Engineer: How does a nanobody grip a surface that mixes greasy side chains, charged groups and a strand's exposed backbone? Our target is a nucleotidyltransferase domain protein from Bacteroidota.

Target sequence: MDRKQAIKLVKRYKKEISRLIKPTAVYLYGSYSRDEARDDSDIDVAVVINGREADWLSLSSQLWRAGWRVSSLIEPVLIDETRPSPLYDTVKRDGIAI

Starting nanobody: ELQLVESGGGLVQAGGSLTVSCAASGFEFRVFAMGWSRQAPGKERELVAGIDSQGSTSYADTVKGRFTISRDNAKNTLYLQMNSLKPEDTAMYYCARSMIANLPYPEFKYWGQGTQVTVSG

Predicted structure:
């Protein structure tokens, strides 16, 4: 699929997870953000969360399952914005904000 | 595609040492928290050690002081140095990337087949 279709899927993913949490930000990153994706590439999604008092185990499981409801290619990763994160620095610079 | 390939397992005598390693590919290794888990036959999988992107480490109480997790970001490789091995350390050891990029332990995704460590007494 092309980048526009990947962005559309990530927008649907953001809508799906909004029932569970209010993320600070959602980014498309990885091969689709670099225009290097193949048709079978994972859709890498960074979900930035305020991690104060988060039940991370439960949230991770639910956000993973929400990806399957949108596309099996969705590969979510979570970022605790309250802690240093080189990935967050990278996606803020080079990712596509959704 | 994300791939994690564990290696370095084997048979070792109680009190001995062994290092297992995990080759990572398909993602930017240096920015993710990583960890090791293990599963003995008939037991639940347990987290053994975690390391964040900045090198801060955590350990299960059962291995603290005996095991050392480390990473080499230039080689995209995760290590677990195991010293003073006991028969109860016998397990399949799995390398994992955390689903929370900057927290090394709440949930790991297991992508490899694991590497068997067997400690005989």
């Amino acid at each position: 699929m092309d980048r526009k279709q990947a962005i559309k899927l990530v927008k649907r993913y953001k809508k799906e997870i909004s029932r569970l949490i209010k993320p600070t930000a959602v980014y498309l990153y990885g091969s689709y953000s670099r225009d290097e994706a193949r048709d079978d590439s994972d859709i890498d999604v960074a979900v930035v969360i305020n991690g104060r008092e988060a039940d991370w185990l439960s949230l991770s499981s639910q956000l993973w399952r929400a990806g399957w409801r949108v596309s099996s290619l969705i590969e979510p990763v979570l970022i605790d914005e309250t802690r240093p994160s080189p990935l967050y620095d990278t996606v803020k610079r080079d990712g596509i904000a959704i | 595609e994300l791939q994690l390939v564990e290696s370095g397992g084997g048979l070792v005598q109680a009190g001995g040492s062994l290092t297992v390693s995990c080759a990572a590919s398909g993602f930017e290794f240096r920015v993710f928290a990583m960890g090791w888990s293990r599963q003995a036959p008939g037991k639940e999988r347990e987290l053994v050690a975690g390391i964040d992107s900045q090198g801060s480490t955590s350990y299960a109480d059962t291995v603290k002081g005996r095991f050392t997790i480390s990473r080499d970001n230039a080689k995209n490789t995760l290590y677990l140095q195991m010293n003073s091995l006991k028969p109860e350390d016998t397990a399949m050891y799995y390398c994992a990337r955390s689903m929370i990029a900057n927290l090394p332990y709440p949930e790991f995704k297991y992508w490899g087949q694991g590497t068997q460590v067997t400690v005989s007494g």

Analyst: It must cover nonpolar surface while giving buried polar groups partners. Every structure and outcome here is computed, with nothing measured. Numbering is sequential along each chain, and a binder residue's contact partners always belong to the target.

Engineer: Take L to P at position 103, E to F at position 107 and K to A at position 109, all in CDR3. L103 touches target W56 and R83, E107 meets L57 and S60, and K109 has no steady partner.

Analyst: This variant is expected to be a much weaker binder, with no reliable pose. Proline may distort the loop, though the replacements cannot be separated.

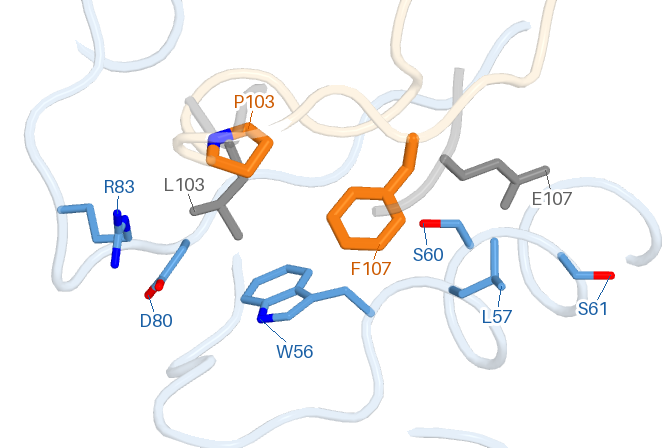
Replacements at positions 103 and 107 near target W56, L57 and R83, with old side chains gray, new ones orange and target residues blue. Throughout, dashed lines are the polar contacts of just the one model drawn; only those that persist from model to model count as bonds in the text.

Engineer: What about S to M at position 98, M to F at position 99 and P to I at position 106? S98 grazes target V77, M99 nestles among S60, L63, W64, P76 and L78, and P106 touches W56.

Analyst: A far weaker binder is expected, and its placement is uncertain. The added bulk may crowd the interface. The start remains our template, the best design so far.

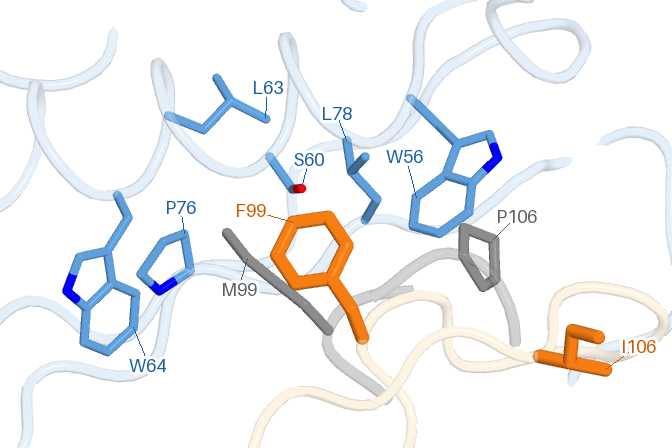
Replacements at positions 99 and 106 near target W56, W64 and L78.

Engineer: And V to M at position 31, M to V at position 99 and L to K at position 103? V31, in CDR1, touches target P86 and L87, M99 lies between helix and strand, and L103 meets W56 and R83.

Analyst: That is expected to be a weaker binder. M31 and K103 keep those partners. V99 retains the backbone hydrogen bond to target L78 but packs only against S60. Lost packing could contribute, as could lysine's positive charge beside R83.

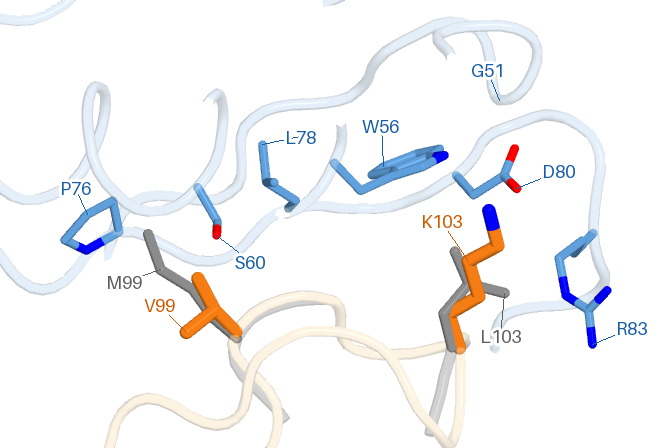
Replacements at positions 99 and 103 near target S60, L78 and R83.

Engineer: Consider M to N at position 99, I to V at position 100 and E to F at position 107. M99 occupies that same pocket, I100 touches target W56 and L78, and E107 meets L57 and S60.

Analyst: Expected to be a stronger binder, this becomes the template. N99 keeps only S60 and the backbone bond, V100 keeps both partners, and F107 has no steady contact. Binder Y105, P106 and F108 gain target W56, L57 and S61 respectively, while binder Q54 leaves P84. The loop may settle better against the helix, offsetting the lost methionine packing.

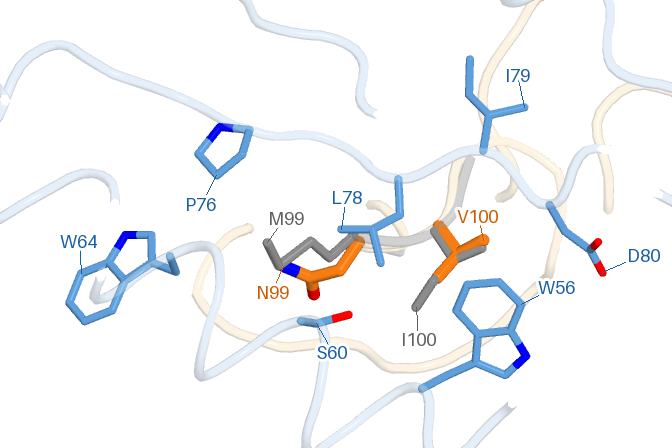
Replacements at positions 99 and 100 near target W56, S60 and L78.

Engineer: Next, A to L at position 101, Y to N at position 105 and F to W at position 108? A101 bonds to target L78's backbone and touches L87, Y105 meets W56, and F108 meets S61 and W64.

Analyst: The expectation is a much weaker binder, without a dependable pose. Leucine may not fit where the two backbones pair so closely.

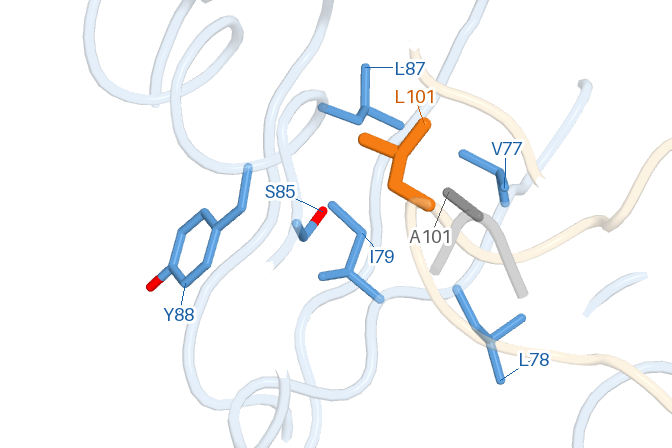
A to L at position 101, overlaid on the template's pose near target L78 and L87.

Engineer: How about R to Y at position 30, V to L at position 31 and P to L at position 106? R30 lacks a steady partner, V31 touches target P86 and L87, and P106 touches W56 and L57.

Analyst: This one is expected to be a stronger binder, and all three replacements carry forward. Each position's partners stay the same, while binder Y105 loses W56. The leucines may cover their nonpolar patches better, but the contacts alone don't explain the gain.

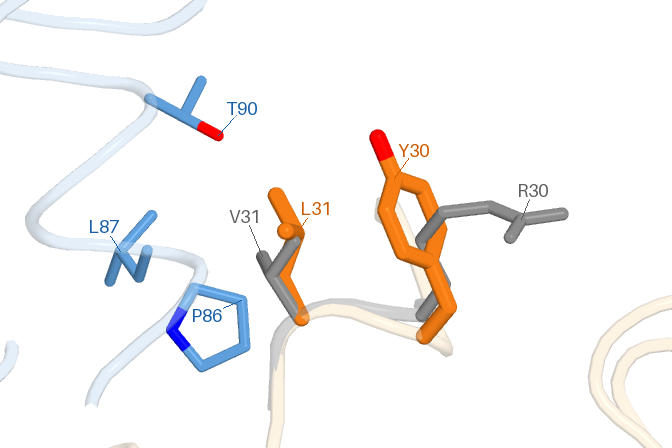
Replacements at positions 30 and 31 near target P86, L87 and T90.

Engineer: Then F to Y at position 32 and L to V at position 103? F32 rests against target V77 and L87, and L103 against W56, D80 and R83.

Analyst: A weaker binder is expected. Y32 hydrogen-bonds to target Y29 but loses V77, and V103 reaches only W56. Binder N102 gains a bond to R83, while V100 loses I79. The new hydrogen bonds apparently don't repay the lost packing.

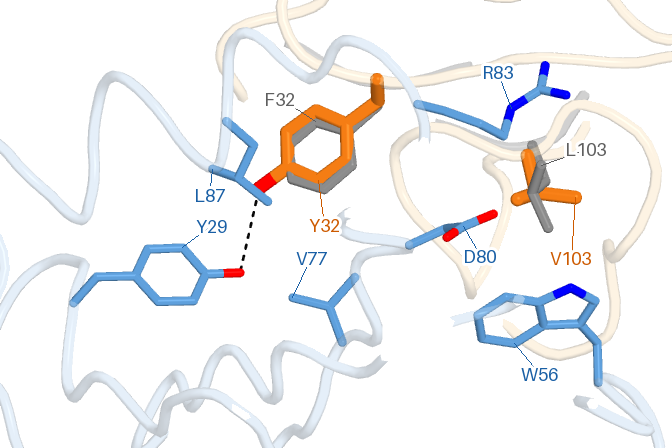
Replacements at positions 32 and 103 near target Y29, W56 and V77.

Engineer: Take L to W at position 31, S to F at position 53 and N to Y at position 102. L31 touches target P86 and L87, and S53, in CDR2, touches P86. N102 hydrogen-bonds to the backbone of D80, R83 and P84.

Analyst: It is expected to be a far weaker binder, and no clear pose emerges. Tyrosine probably cannot reproduce the bonds of asparagine's compact amide, and three aromatics may overcrowd this target loop.

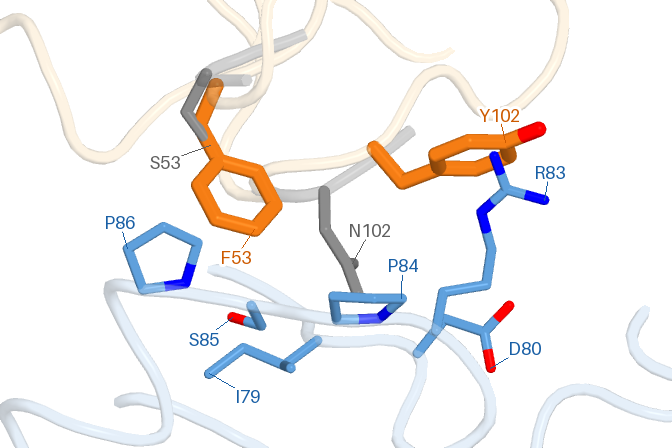
Replacements at positions 53 and 102, overlaid on the template's pose near target D80, R83 and P86.

Engineer: What of L to F at position 106 and Y to W at position 110? L106 lies on target W56 and L57, and Y110 hydrogen-bonds to E75.

Analyst: Predicted binding is about unchanged, so the template stays. F106 keeps both partners, whereas W110 only brushes W64 and E75. The tyrosine's bond seems dispensable, unless the two effects cancel.

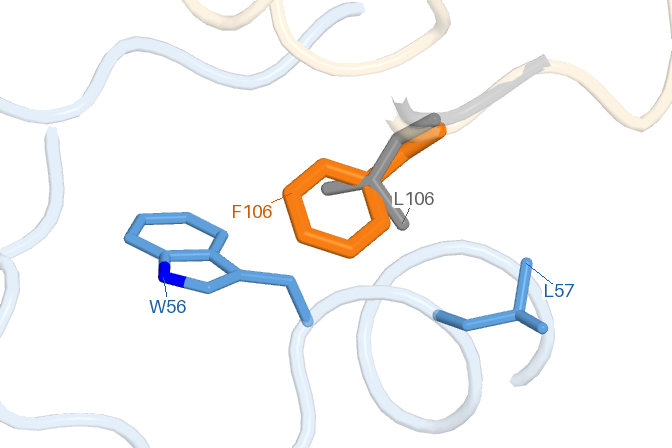
L to F at position 106 near target W56 and L57.

Engineer: And F to W at position 32, V to Q at position 100 and L to I at position 103? F32 touches target V77 and L87; V100 touches W56, L78 and I79; L103 touches W56, D80 and R83.

Analyst: Here a much weaker binder is expected, with no trustworthy placement. One possible cost is putting glutamine's polar amide on a greasy patch.

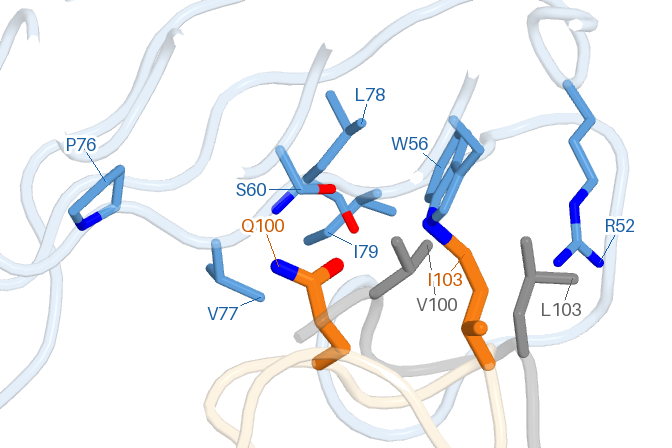
Replacements at positions 100 and 103 near target W56, L78 and I79.

Engineer: Consider S to F at position 53, N to W at position 99 and K to Y at position 109. S53 touches target P86, N99 bonds to L78's backbone, and K109 now lies against W64 and forms a salt bridge with E75.

Analyst: The variant is expected to be a far weaker binder, despite new contacts. F53 adds P84, W99 reaches S60, W64 and P76, and Y109 keeps W64 and bonds to P76's backbone. Losing the salt bridge, or straining to fit the rings, may outweigh those gains.

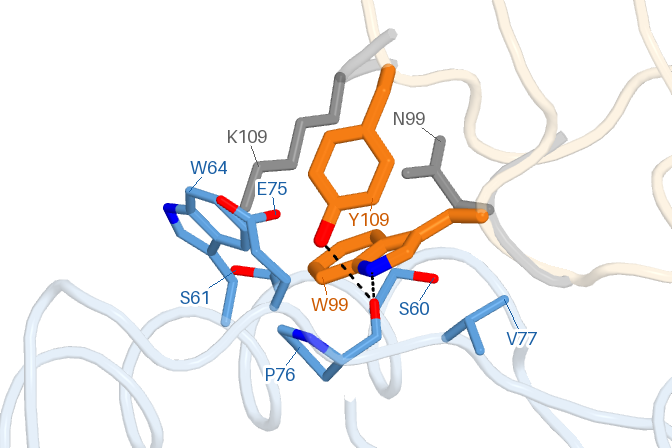
Replacements at positions 99 and 109 near target W64, E75 and P76.

Engineer: Next, S to I at position 53, S to I at position 98 and F to Q at position 108? S53 meets target P86, S98 skims V77, and F108 covers S60 and W64.

Analyst: Predictions point to a much weaker binder whose pose is unresolved. Branched side chains may crowd the serine sites, and glutamine gives up an aromatic face.

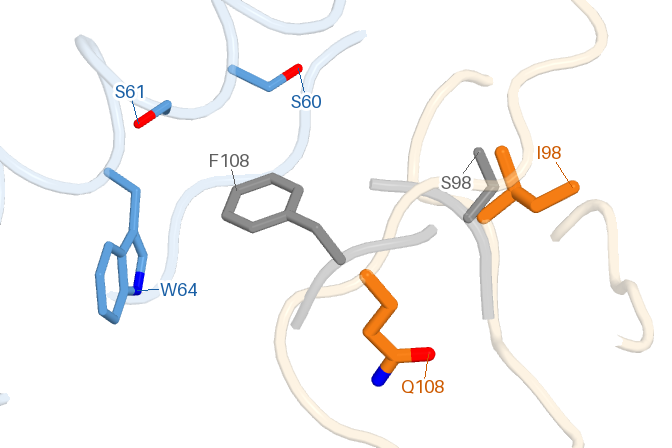
Replacements at positions 98 and 108, overlaid on the template's pose near target S60 and W64.

Engineer: How about F to R at position 32, V to G at position 100 and L to I at position 103? F32 covers target V77 and L87; V100 covers W56, L78 and I79; L103 meets W56, D80 and R83.

Analyst: Again a far weaker binder is expected, with no settled pose. Arginine brings charge to nonpolar surface and glycine removes a side chain, so both plausibly cost hydrophobic packing.

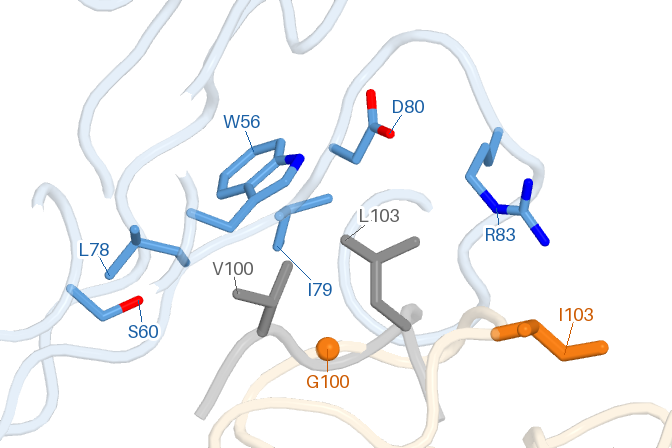
Replacements at positions 100 and 103, overlaid on the template's pose near target W56 and L78.

Engineer: Then V to M at position 100, F to N at position 108 and K to Y at position 109? V100 touches target W56, L78 and I79, F108 touches S60 and W64, and K109 meets W64 and E75.

Analyst: Together they are expected to make a much weaker binder. M100 loses I79, N108 has no steady partner, and Y109 keeps only W64. A new salt bridge from binder D52 to target R83 apparently cannot make up for the lost packing and E75 pairing.

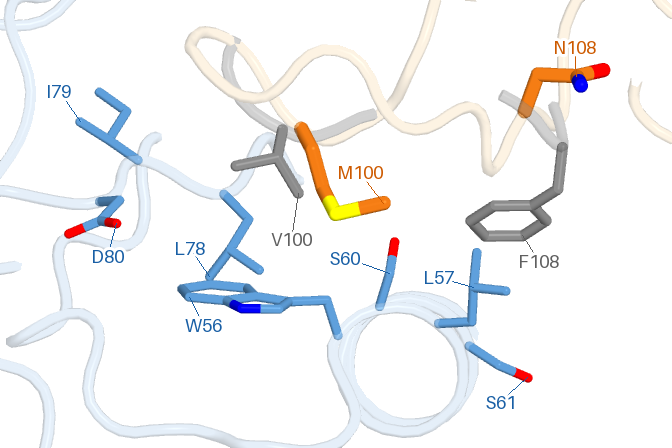
Replacements at positions 100 and 108 near target W56, S60 and L78.

Engineer: Take L to D at position 31, N to L at position 102 and L to Y at position 103. L31 covers target P86 and L87, N102 bonds to the target loop's backbone, and L103 touches W56, D80 and R83.

Analyst: This is expected to be a far weaker binder, and it sits differently. D31 and L102 have no steady contacts, while Y103 touches D80 and hydrogen-bonds to R83. Aspartate suits nonpolar surface poorly and leucine's side chain cannot hydrogen-bond, so two anchors are probably lost.

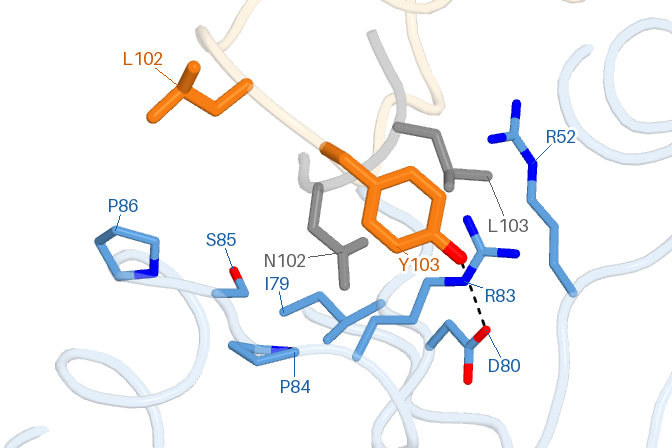
Replacements at positions 102 and 103 near target D80, R83 and P84.

Engineer: What about S to I at position 53, A to L at position 101 and N to W at position 102? S53 touches target P86, A101 meets L78 and L87, and N102 bonds to D80, R83 and P84.

Analyst: A much weaker binder is the prediction, with no convincing pose. All three side chains grow, probably beyond the room available, and the amide is gone.

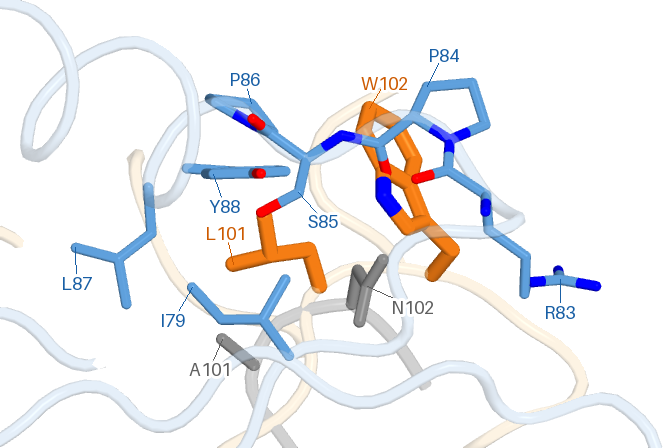
Replacements at positions 101 and 102, overlaid on the template's pose near target R83, P84 and L87.

Engineer: Consider S to R at position 98, K to T at position 109 and Y to Q at position 110. S98 skims target V77, K109 touches W64 and pairs with E75, and Y110 hydrogen-bonds to E75.

Analyst: The expected result is a far weaker binder, with no reliable placement. Threonine cannot form lysine's salt bridge, and arginine may be too large for the serine site.

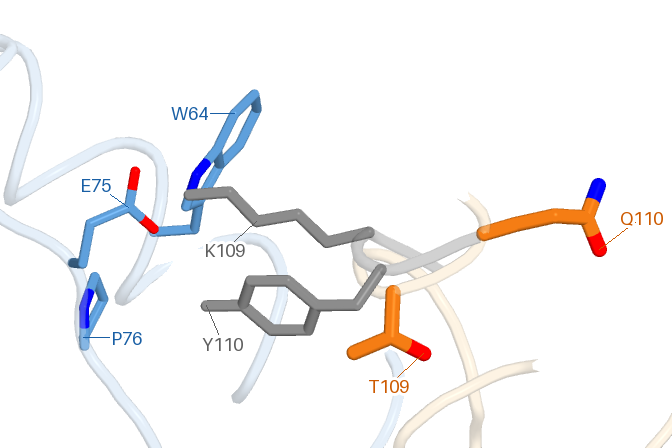
Replacements at positions 109 and 110, overlaid on the template's pose near target W64 and E75.

Engineer: And N to M at position 99 with L to G at position 106? N99 makes only its backbone bond to target L78, and L106 touches W56 and L57.

Analyst: This variant is expected to be a stronger binder and becomes the template. M99 keeps the bond and packs against S60, L63, W64, P76 and L78. G106 merely grazes L57, but binder F107 gains L57 and W64, and R97 pairs with E75, while F108 loses S60 and V100 loses I79. Methionine probably refills the pocket while glycine lets the loop rearrange, though neither effect is isolated.

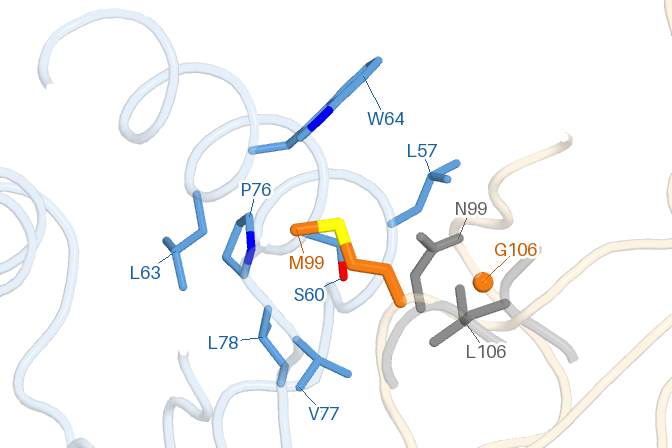
Replacements at positions 99 and 106 near target L57, W64 and L78.

Engineer: Which design is best overall?

Analyst: That last variant, expected to be a far stronger binder than the start. It carries Y30, L31, V100, G106 and F107, with the original M99 restored.

Final sequence: ELQLVESGGGLVQAGGSLTVSCAASGFEFYLFAMGWSRQAPGKERELVAGIDSQGSTSYADTVKGRFTISRDNAKNTLYLQMNSLKPEDTAMYYCARSMVANLPYGFFKYWGQGTQVTVSG

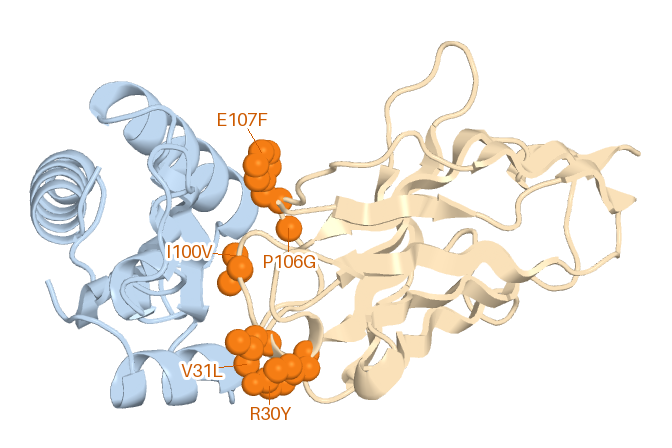
The final complex, with the target pale blue, the binder pale orange and side chains that differ from the start as orange spheres.

Engineer: So what does this target want from a binder?

Analyst: The predictions favor a CDR3 whose backbone pairs with target L78 at positions 99 and 101. They favor flexible methionine at 99, although asparagine is tolerated, a compact hydrophobe at 100, small alanine at 101, asparagine's amide at 102 and leucine at 103. Binder L31, F32 and F107 cover nonpolar patches, while R97 and K109 complement target E75. The predictions disfavor extra bulk at 53, 98, 101 and 102, aromatics at 99, polar groups at 31, 32 and 100, and loss of the charge at 109. Because replacements always come in groups, each preference remains an inference.